KdsC is a bacterial phosphatase that removes the phosphate from 3-deoxy-D-manno-octulosonate 8-phosphate, releasing a sugar used in lipopolysaccharide.

Target sequence: MADATALARNIKLLVLDVDGVLTDGGLYYGDEGILMKRFSVQDGLGIKLAQAVGLEVGIITGLDQKPVERRITELGIKHYYAGHHRKLPLFEQMCEEVGVAPEEAAYMGDDWIDLAVMARAGLALCVPNAVPEVIEAADWMSSRKGGQGAVREAISFILEARGLKEQALQRWVD

The starting minibinder, 63 residues long: MTFMQKLLAIRLKYALEYYFKNGEGMTEEEIVEVLYEYSGLLGLFPERPTKEEVKEMYEYIKQ

Predicted structure:
Amino acid sequence: MADATALARNIKLLVLDVDGVLTDGGLYYGDEGILMKRFSVQDGLGIKLAQAVGLEVGIITGLDQKPVERRITELGIKHYYAGHHRKLPLFEQMCEEVGVAPEEAAYMGDDWIDLAVMARAGLALCVPNAVPEVIEAADWMSSRKGGQGAVREAISFILEARGLKEQALQRWVD
Amino acid sequence: MTFMQKLLAIRLKYALEYYFKNGEGMTEEEIVEVLYEYSGLLGLFPERPTKEEVKEMYEYIKQ
Repeated sequence: MADATALARNIKLLVLDVDGVLTDGGLYYGDEGILMKRFSVQDGLGIKLAQAVGLEVGIITGLDQKPVERRITELGIKHYYAGHHRKLPLFEQMCEEVGVAPEEAAYMGDDWIDLAVMARAGLALCVPNAVPEVIEAADWMSSRKGGQGAVREAISFILEARGLKEQALQRWVD
Repeated sequence: MTFMQKLLAIRLKYALEYYFKNGEGMTEEEIVEVLYEYSGLLGLFPERPTKEEVKEMYEYIKQ
């Protein structure tokens, strides 16, 4: 069994795929393209808590869609690349923007397009709805599915490994 | 090497660079040993590579 906690202690940046990770992977089409995406409110609060205690959050997605852009803006995510199928160069660029080594970044993905980034990242995360090759490449898998709290679970795991979970929780009981 | 072993080799390459100064001052046997130990932290399913497999991966990443 992997020791993902040891890897997670180094993590200062969490980079997320959108479809299948922040969402369940469903696409809701209308006449003008993809109309809607469904996000988990638990993931949203998790992201805000991460940002508050020094875990930076970034997004790299192959699709360029307004509902995603709106959600990202709403959550205050400053590092967002959309519309690109070759994710690895963008992952490396994002690490430079944030000022971290790729070894200090985690990546959470669900499909073949994520494998190159997962191999580069310091901590490779996946969801149970991921394709088999991604599950095999991951250091850690959430128990919850994408769009159903998986990202919240990953954030909690990293914050706990870094000793930051209690600090994050304290913001809500003071 | 299988596809999964190639992915692992990539991870070992970057671990060698970042954690072990790209092996400077180390023999090849020492490099294989630290990469083998590091591989035990990774979650590659279904199993950790043998030391012999790690040696093969190191030969691959040297190219």

The site combined small alanines with charged side chains. The binder's first helix lay across the target's Leu115, Ala119, Arg120 and Ala137, reaching Glu103 and Asp139 in nearby loops. Its second helix and the following loop met the target's N-terminal region, around Asp3 and Leu7. All structures and outcomes here are model predictions, and experiments might show something different.

## Step 1: positions 18 and 42

The binder received tryptophan in place of Tyr18 and glutamate in place of Leu42, and ranked far lower than the start. The model could no longer place it reliably. Tyr18, in the first helix, had rested against the target's Ala101 and Glu103, and loop residue Leu42 against the target's Leu7. A charge would be a poor partner for that leucine, but this step could not separate the edits.

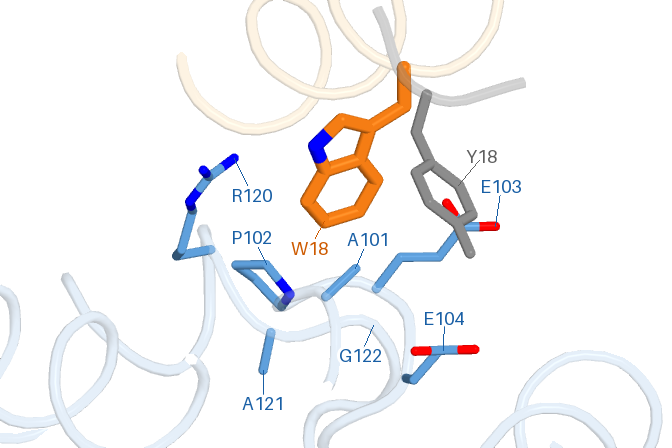
Tryptophan in place of Tyr18 near the target's Ala101, Glu103 and Arg120, with the old side chain gray, the new one orange and target residues blue. Dashes in these pictures mark polar contacts in a single prediction; the text counts only contacts that most of the models share.

## Step 2: positions 11 and 44

With glycine in place of Arg11 and proline in place of Leu44, the design came out far behind in the prediction. No dependable pose emerged. Arg11, in the first helix, had lain against the target's Ala119, hydrogen-bonded to the Gly122 backbone and formed a salt bridge with Asp139. Loop residue Leu44 had only grazed the target's Ala138. Glycine removes the arginine side chain entirely, while proline restricts the backbone, so either could have contributed.

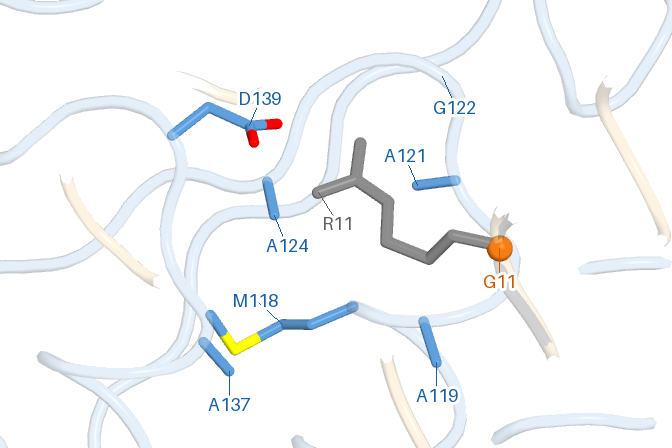
Glycine in place of Arg11, overlaid on the earlier pose beside the target's Ala119, Gly122 and Asp139.

## Step 3: position 18

Tryptophan in place of Tyr18, alone this time, had a negative predicted effect. The larger ring still met the target's Ala101 and Glu103, so the contacts did not explain the decline. It was milder than in step 1, suggesting that Glu42 had added to the damage there.

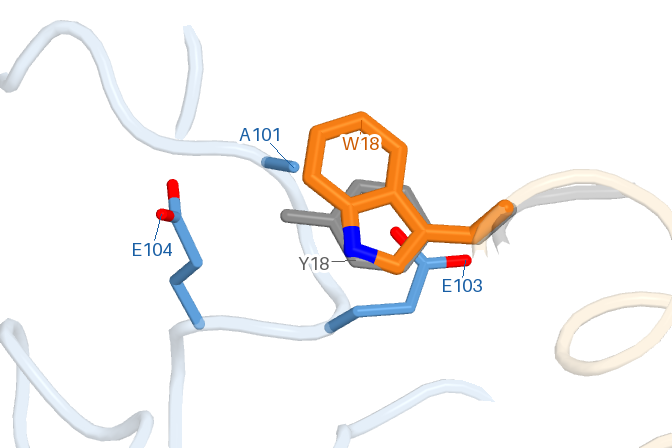
Tryptophan in place of Tyr18 beside the target's Ala101, Glu103 and Glu104.

## Step 4: position 4

Leucine in place of Met4 left the ranking essentially unchanged, and was not kept. Near the start of the first helix, methionine had touched the target's Glu136 and Ala137, whereas leucine reached only Glu136. The Ala137 contact therefore seemed dispensable here.

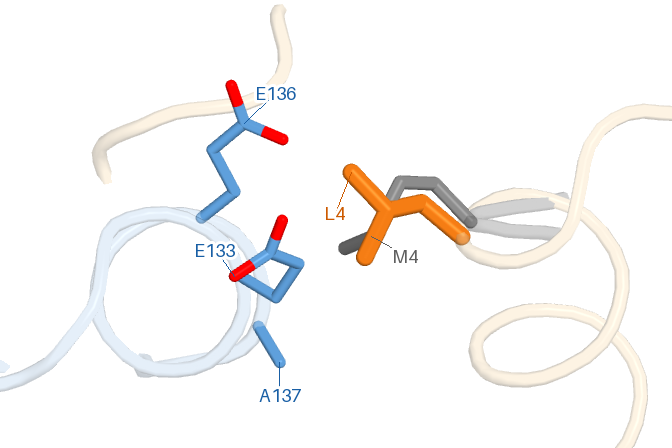
Leucine in place of Met4 near the target's Glu133, Glu136 and Ala137.

## Step 5: position 11

The design with asparagine in place of Arg11 ranked far lower. Its position on the target became uncertain. Asparagine is short and neutral, so it probably could neither span the target's Ala119 nor replace the salt bridge to Asp139.

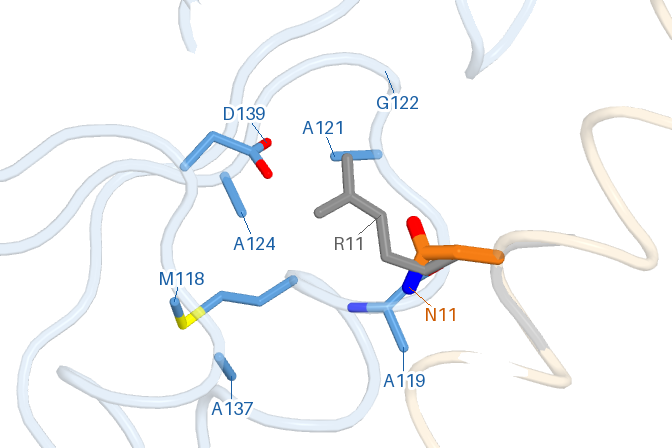
Asparagine in place of Arg11, overlaid on the earlier pose near the target's Ala119, Gly122 and Asp139.

## Step 6: position 18

Glutamine in place of Tyr18 put the design far behind in the prediction. It kept contact with the target's Glu103 but lost Ala101, and the binder's Tyr19 lost its hydrogen bond to the target's Asn10. A flexible amide probably covered this loop less well than a flat ring.

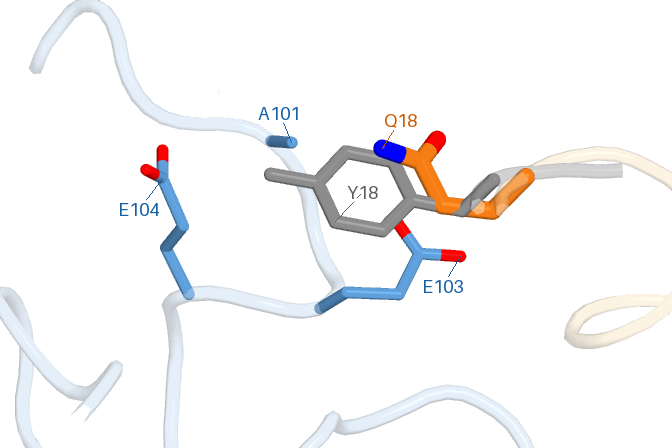
Glutamine in place of Tyr18 beside the target's Ala101, Glu103 and Glu104.

## Step 7: position 7

Histidine in place of the binder's Leu7 came out ahead in the prediction, and this design became the current lead. Leucine, in the first helix, had only brushed the target's Leu115, Ala119 and Ala137. Histidine settled against all of them and Met118, suggesting that its ring filled the space better. The binder's Leu41 also gained contact with the target's Asp3.

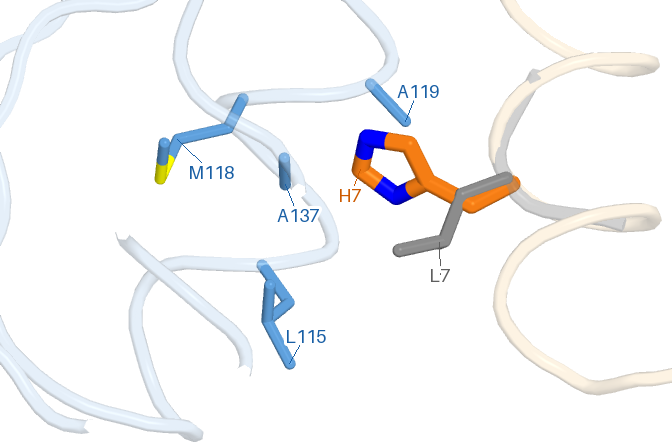
Histidine in place of the binder's Leu7 among the target's Leu115, Met118, Ala119 and Ala137.

## Step 8: position 14

For aspartate in place of Tyr14, the predicted effect was strongly negative. The model found no trustworthy pose. Tyrosine, in the first helix, had leaned on the target's Arg120. Although aspartate could in principle pair with arginine, it is short and lacks the broad face that probably mattered here.

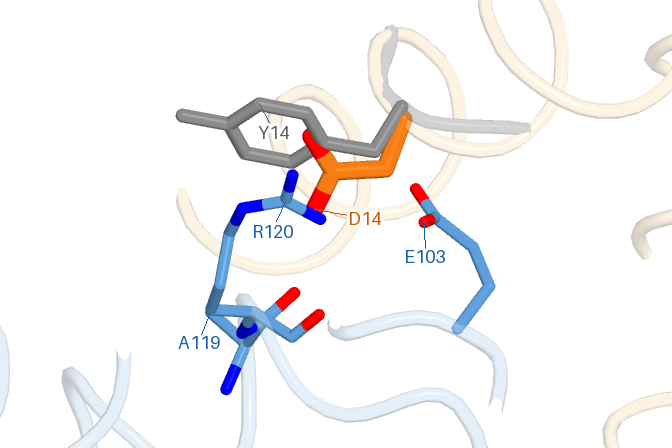
Aspartate in place of Tyr14, overlaid on the earlier pose near the target's Glu103, Ala119 and Arg120.

## Step 9: position 48

Valine in place of Arg48 ranked about level with the current lead and was not retained. This loop arginine had no stable target contact, and valine merely skimmed the target's Met1. The binder's Pro46 gained contact with Met1 while His7 lost the target's Leu115, with little net effect.

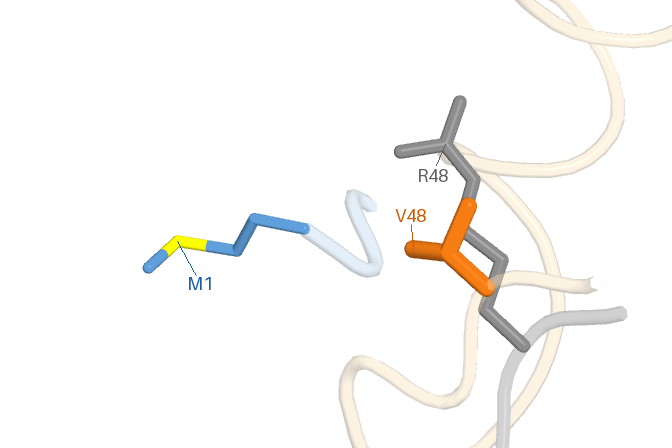
Valine in place of Arg48 near the target's Met1.

## Step 10: position 11

With leucine in place of Arg11, the design ranked far lower. Again it could not be placed with confidence. Leucine might suit the target's Ala119, but it offers no charge to Asp139, so nonpolar bulk alone was apparently insufficient.

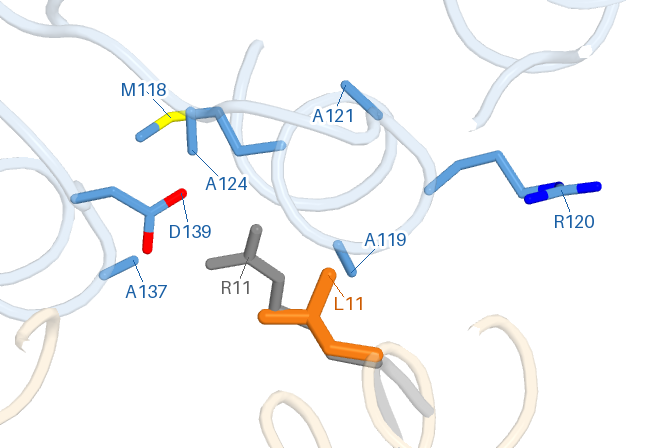
Leucine in place of Arg11, overlaid on the earlier pose near the target's Ala119 and Asp139.

## Step 11: position 11

Lysine in place of Arg11 came out far behind in the prediction. Yet it preserved both the contact with the target's Ala119 and the salt bridge to Asp139, while the binder's Leu41 lost its packing against the target's Asp3. These contacts hardly explained so large a drop. Arginine's flat guanidinium group may have provided a geometry that none of its replacements could match.

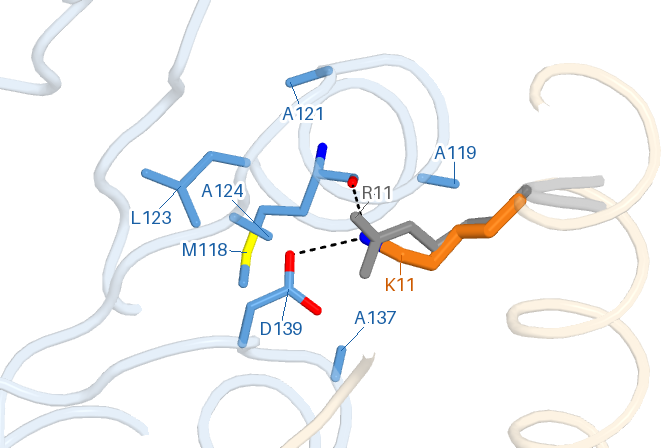
Lysine in place of Arg11 beside the target's Ala119 and Asp139.

## Step 12: position 18

Glutamine in place of Tyr18, now alongside His7, again had a strongly negative predicted effect. As before, it touched the target's Glu103 but not Ala101. The binder's Tyr14 gained the target's Ala119 as Ile10 lost it, and Tyr19 reached Glu103. These shifts apparently did not make up for the missing ring.

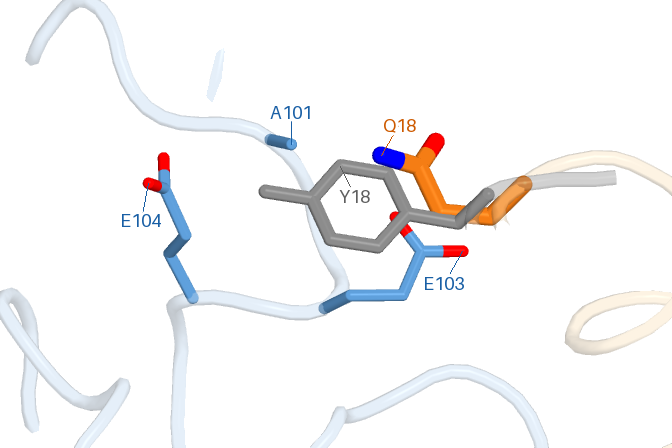
Glutamine in place of Tyr18 near the target's Ala101, Glu103 and Glu104.

## Step 13: position 46

Arginine in place of Pro46 ranked higher and joined His7 in the current lead. The loop proline had made no lasting target contact, whereas arginine hydrogen-bonded to the backbone of the target's Glu136. The binder's Phe45 gained the target's Met141, and His7 gave up Ala137 while forming a hydrogen bond to the Leu115 backbone. The benefit could have come from the new bonds or from freeing the loop of proline's constraint.

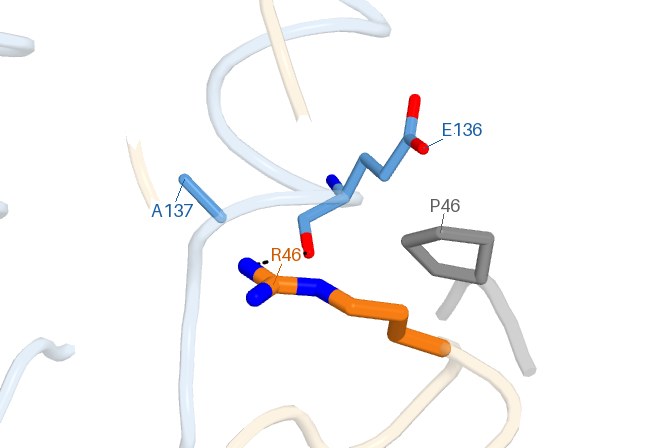
Arginine in place of Pro46 beside the target's Glu136 and Ala137.

## Step 14: position 14

The predicted effect of isoleucine in place of Tyr14 was strongly negative. Isoleucine still touched the target's Arg120 and added Glu103, but the binder's His7 lost its hydrogen bond to the target's Leu115 and returned to Ala137. Together with the aspartate result, this suggested that Arg120 was best matched by an aromatic face, which can stack against arginine.

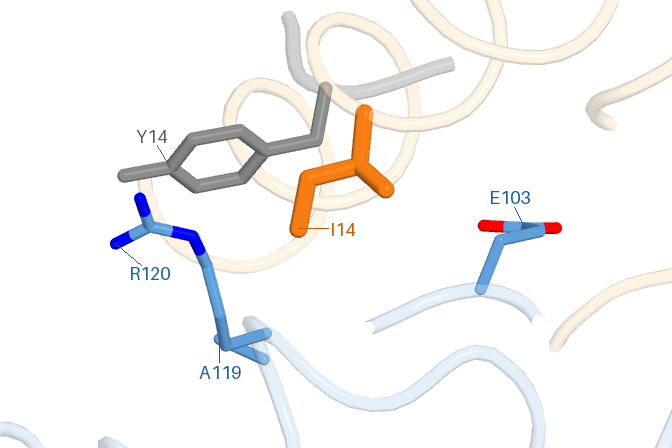
Isoleucine in place of Tyr14 near the target's Glu103, Ala119 and Arg120.

## Step 15: positions 38 and 44

Arginine in place of Tyr38, together with glutamine in place of Leu44, came out ahead in the prediction, and both entered the current lead. Position 38, in the second helix, only grazed the target's Leu7 before and after. Gln44 kept the backbone hydrogen bond to the target's Ala138 that Leu44 had by then formed, but lost its packing against Asp139 and Trp140.

Meanwhile the binder's Phe45 gained the target's Ala138 and Trp140, Met4 gained Glu133, and Leu41 lost the target's Leu7. The loop may have settled better around Phe45, but neither edit could be credited separately.

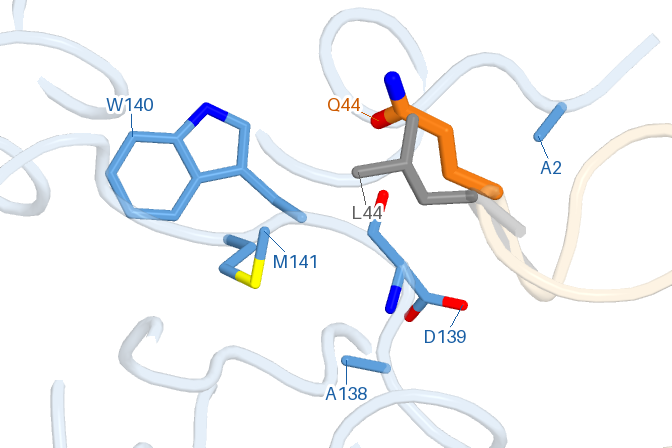
Glutamine in place of Leu44 near the target's Ala138, Asp139 and Trp140.

## Step 16: position 46

Phenylalanine in place of Arg46 ranked lower. By now arginine only brushed the target's Glu136, and phenylalanine packed against it. However, the binder's Met4 lost the target's Glu133, Ile10 lost Ala119, and His7 lost its hydrogen bond to Leu115 while regaining Ala137. The local gain seemed to unsettle the first helix, and a positive side chain may also have suited this acidic neighborhood better.

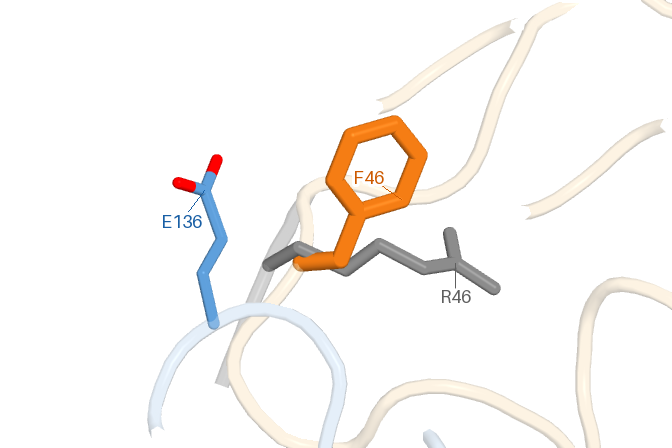
Phenylalanine in place of Arg46 beside the target's Glu136.

## The final design

The best design was that of step 15, carrying His7, Arg38, Gln44 and Arg46. It ranked far higher than the start, with a confidently predicted interface.

Final sequence: MTFMQKHLAIRLKYALEYYFKNGEGMTEEEIVEVLYERSGLLGQFRERPTKEEVKEMYEYIKQ

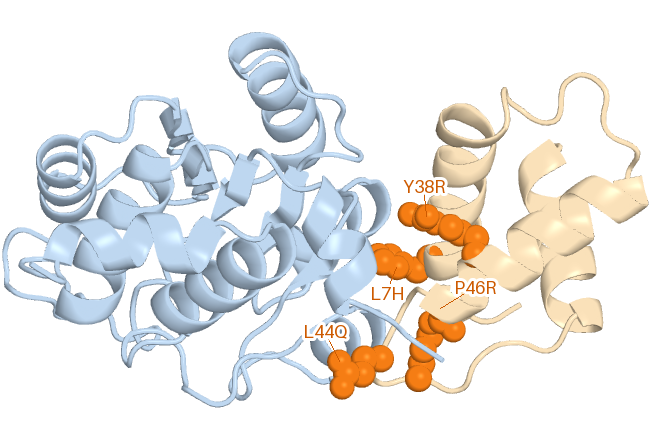
The whole final complex, with the target pale blue, the binder pale orange and side chains that differ from the start as orange spheres.

## What this target wants from a binder

The predictions favored a first helix presenting histidine at position 7 to the target's Leu115, Met118 and Ala119, and arginine at 11 to Ala119 and Asp139. They also favored tyrosine at 14 against the target's Arg120, and tyrosine at 18 against Ala101 and Glu103. The binder's Phe3, Met4 and Ile10 added nonpolar packing, with leucine tolerated at 4.

Further along, binder residues 40, 41, 43 and 44 held the target's N terminus, Ala138 and Asp139 through backbone hydrogen bonds. The binder's Leu42 covered the target's Leu7, and Phe45 lay against Ile135, Ala138, Trp140 and Met141. The predictions preferred arginine at 46 over proline or phenylalanine, and supported Arg38 and Gln44 only as a pair. Position 48 appeared to matter little.

The changes to avoid, by these predictions, were replacing Arg11, even with lysine, removing the ring at 14 or 18, enlarging Tyr18 to tryptophan and, less certainly, placing glutamate at 42.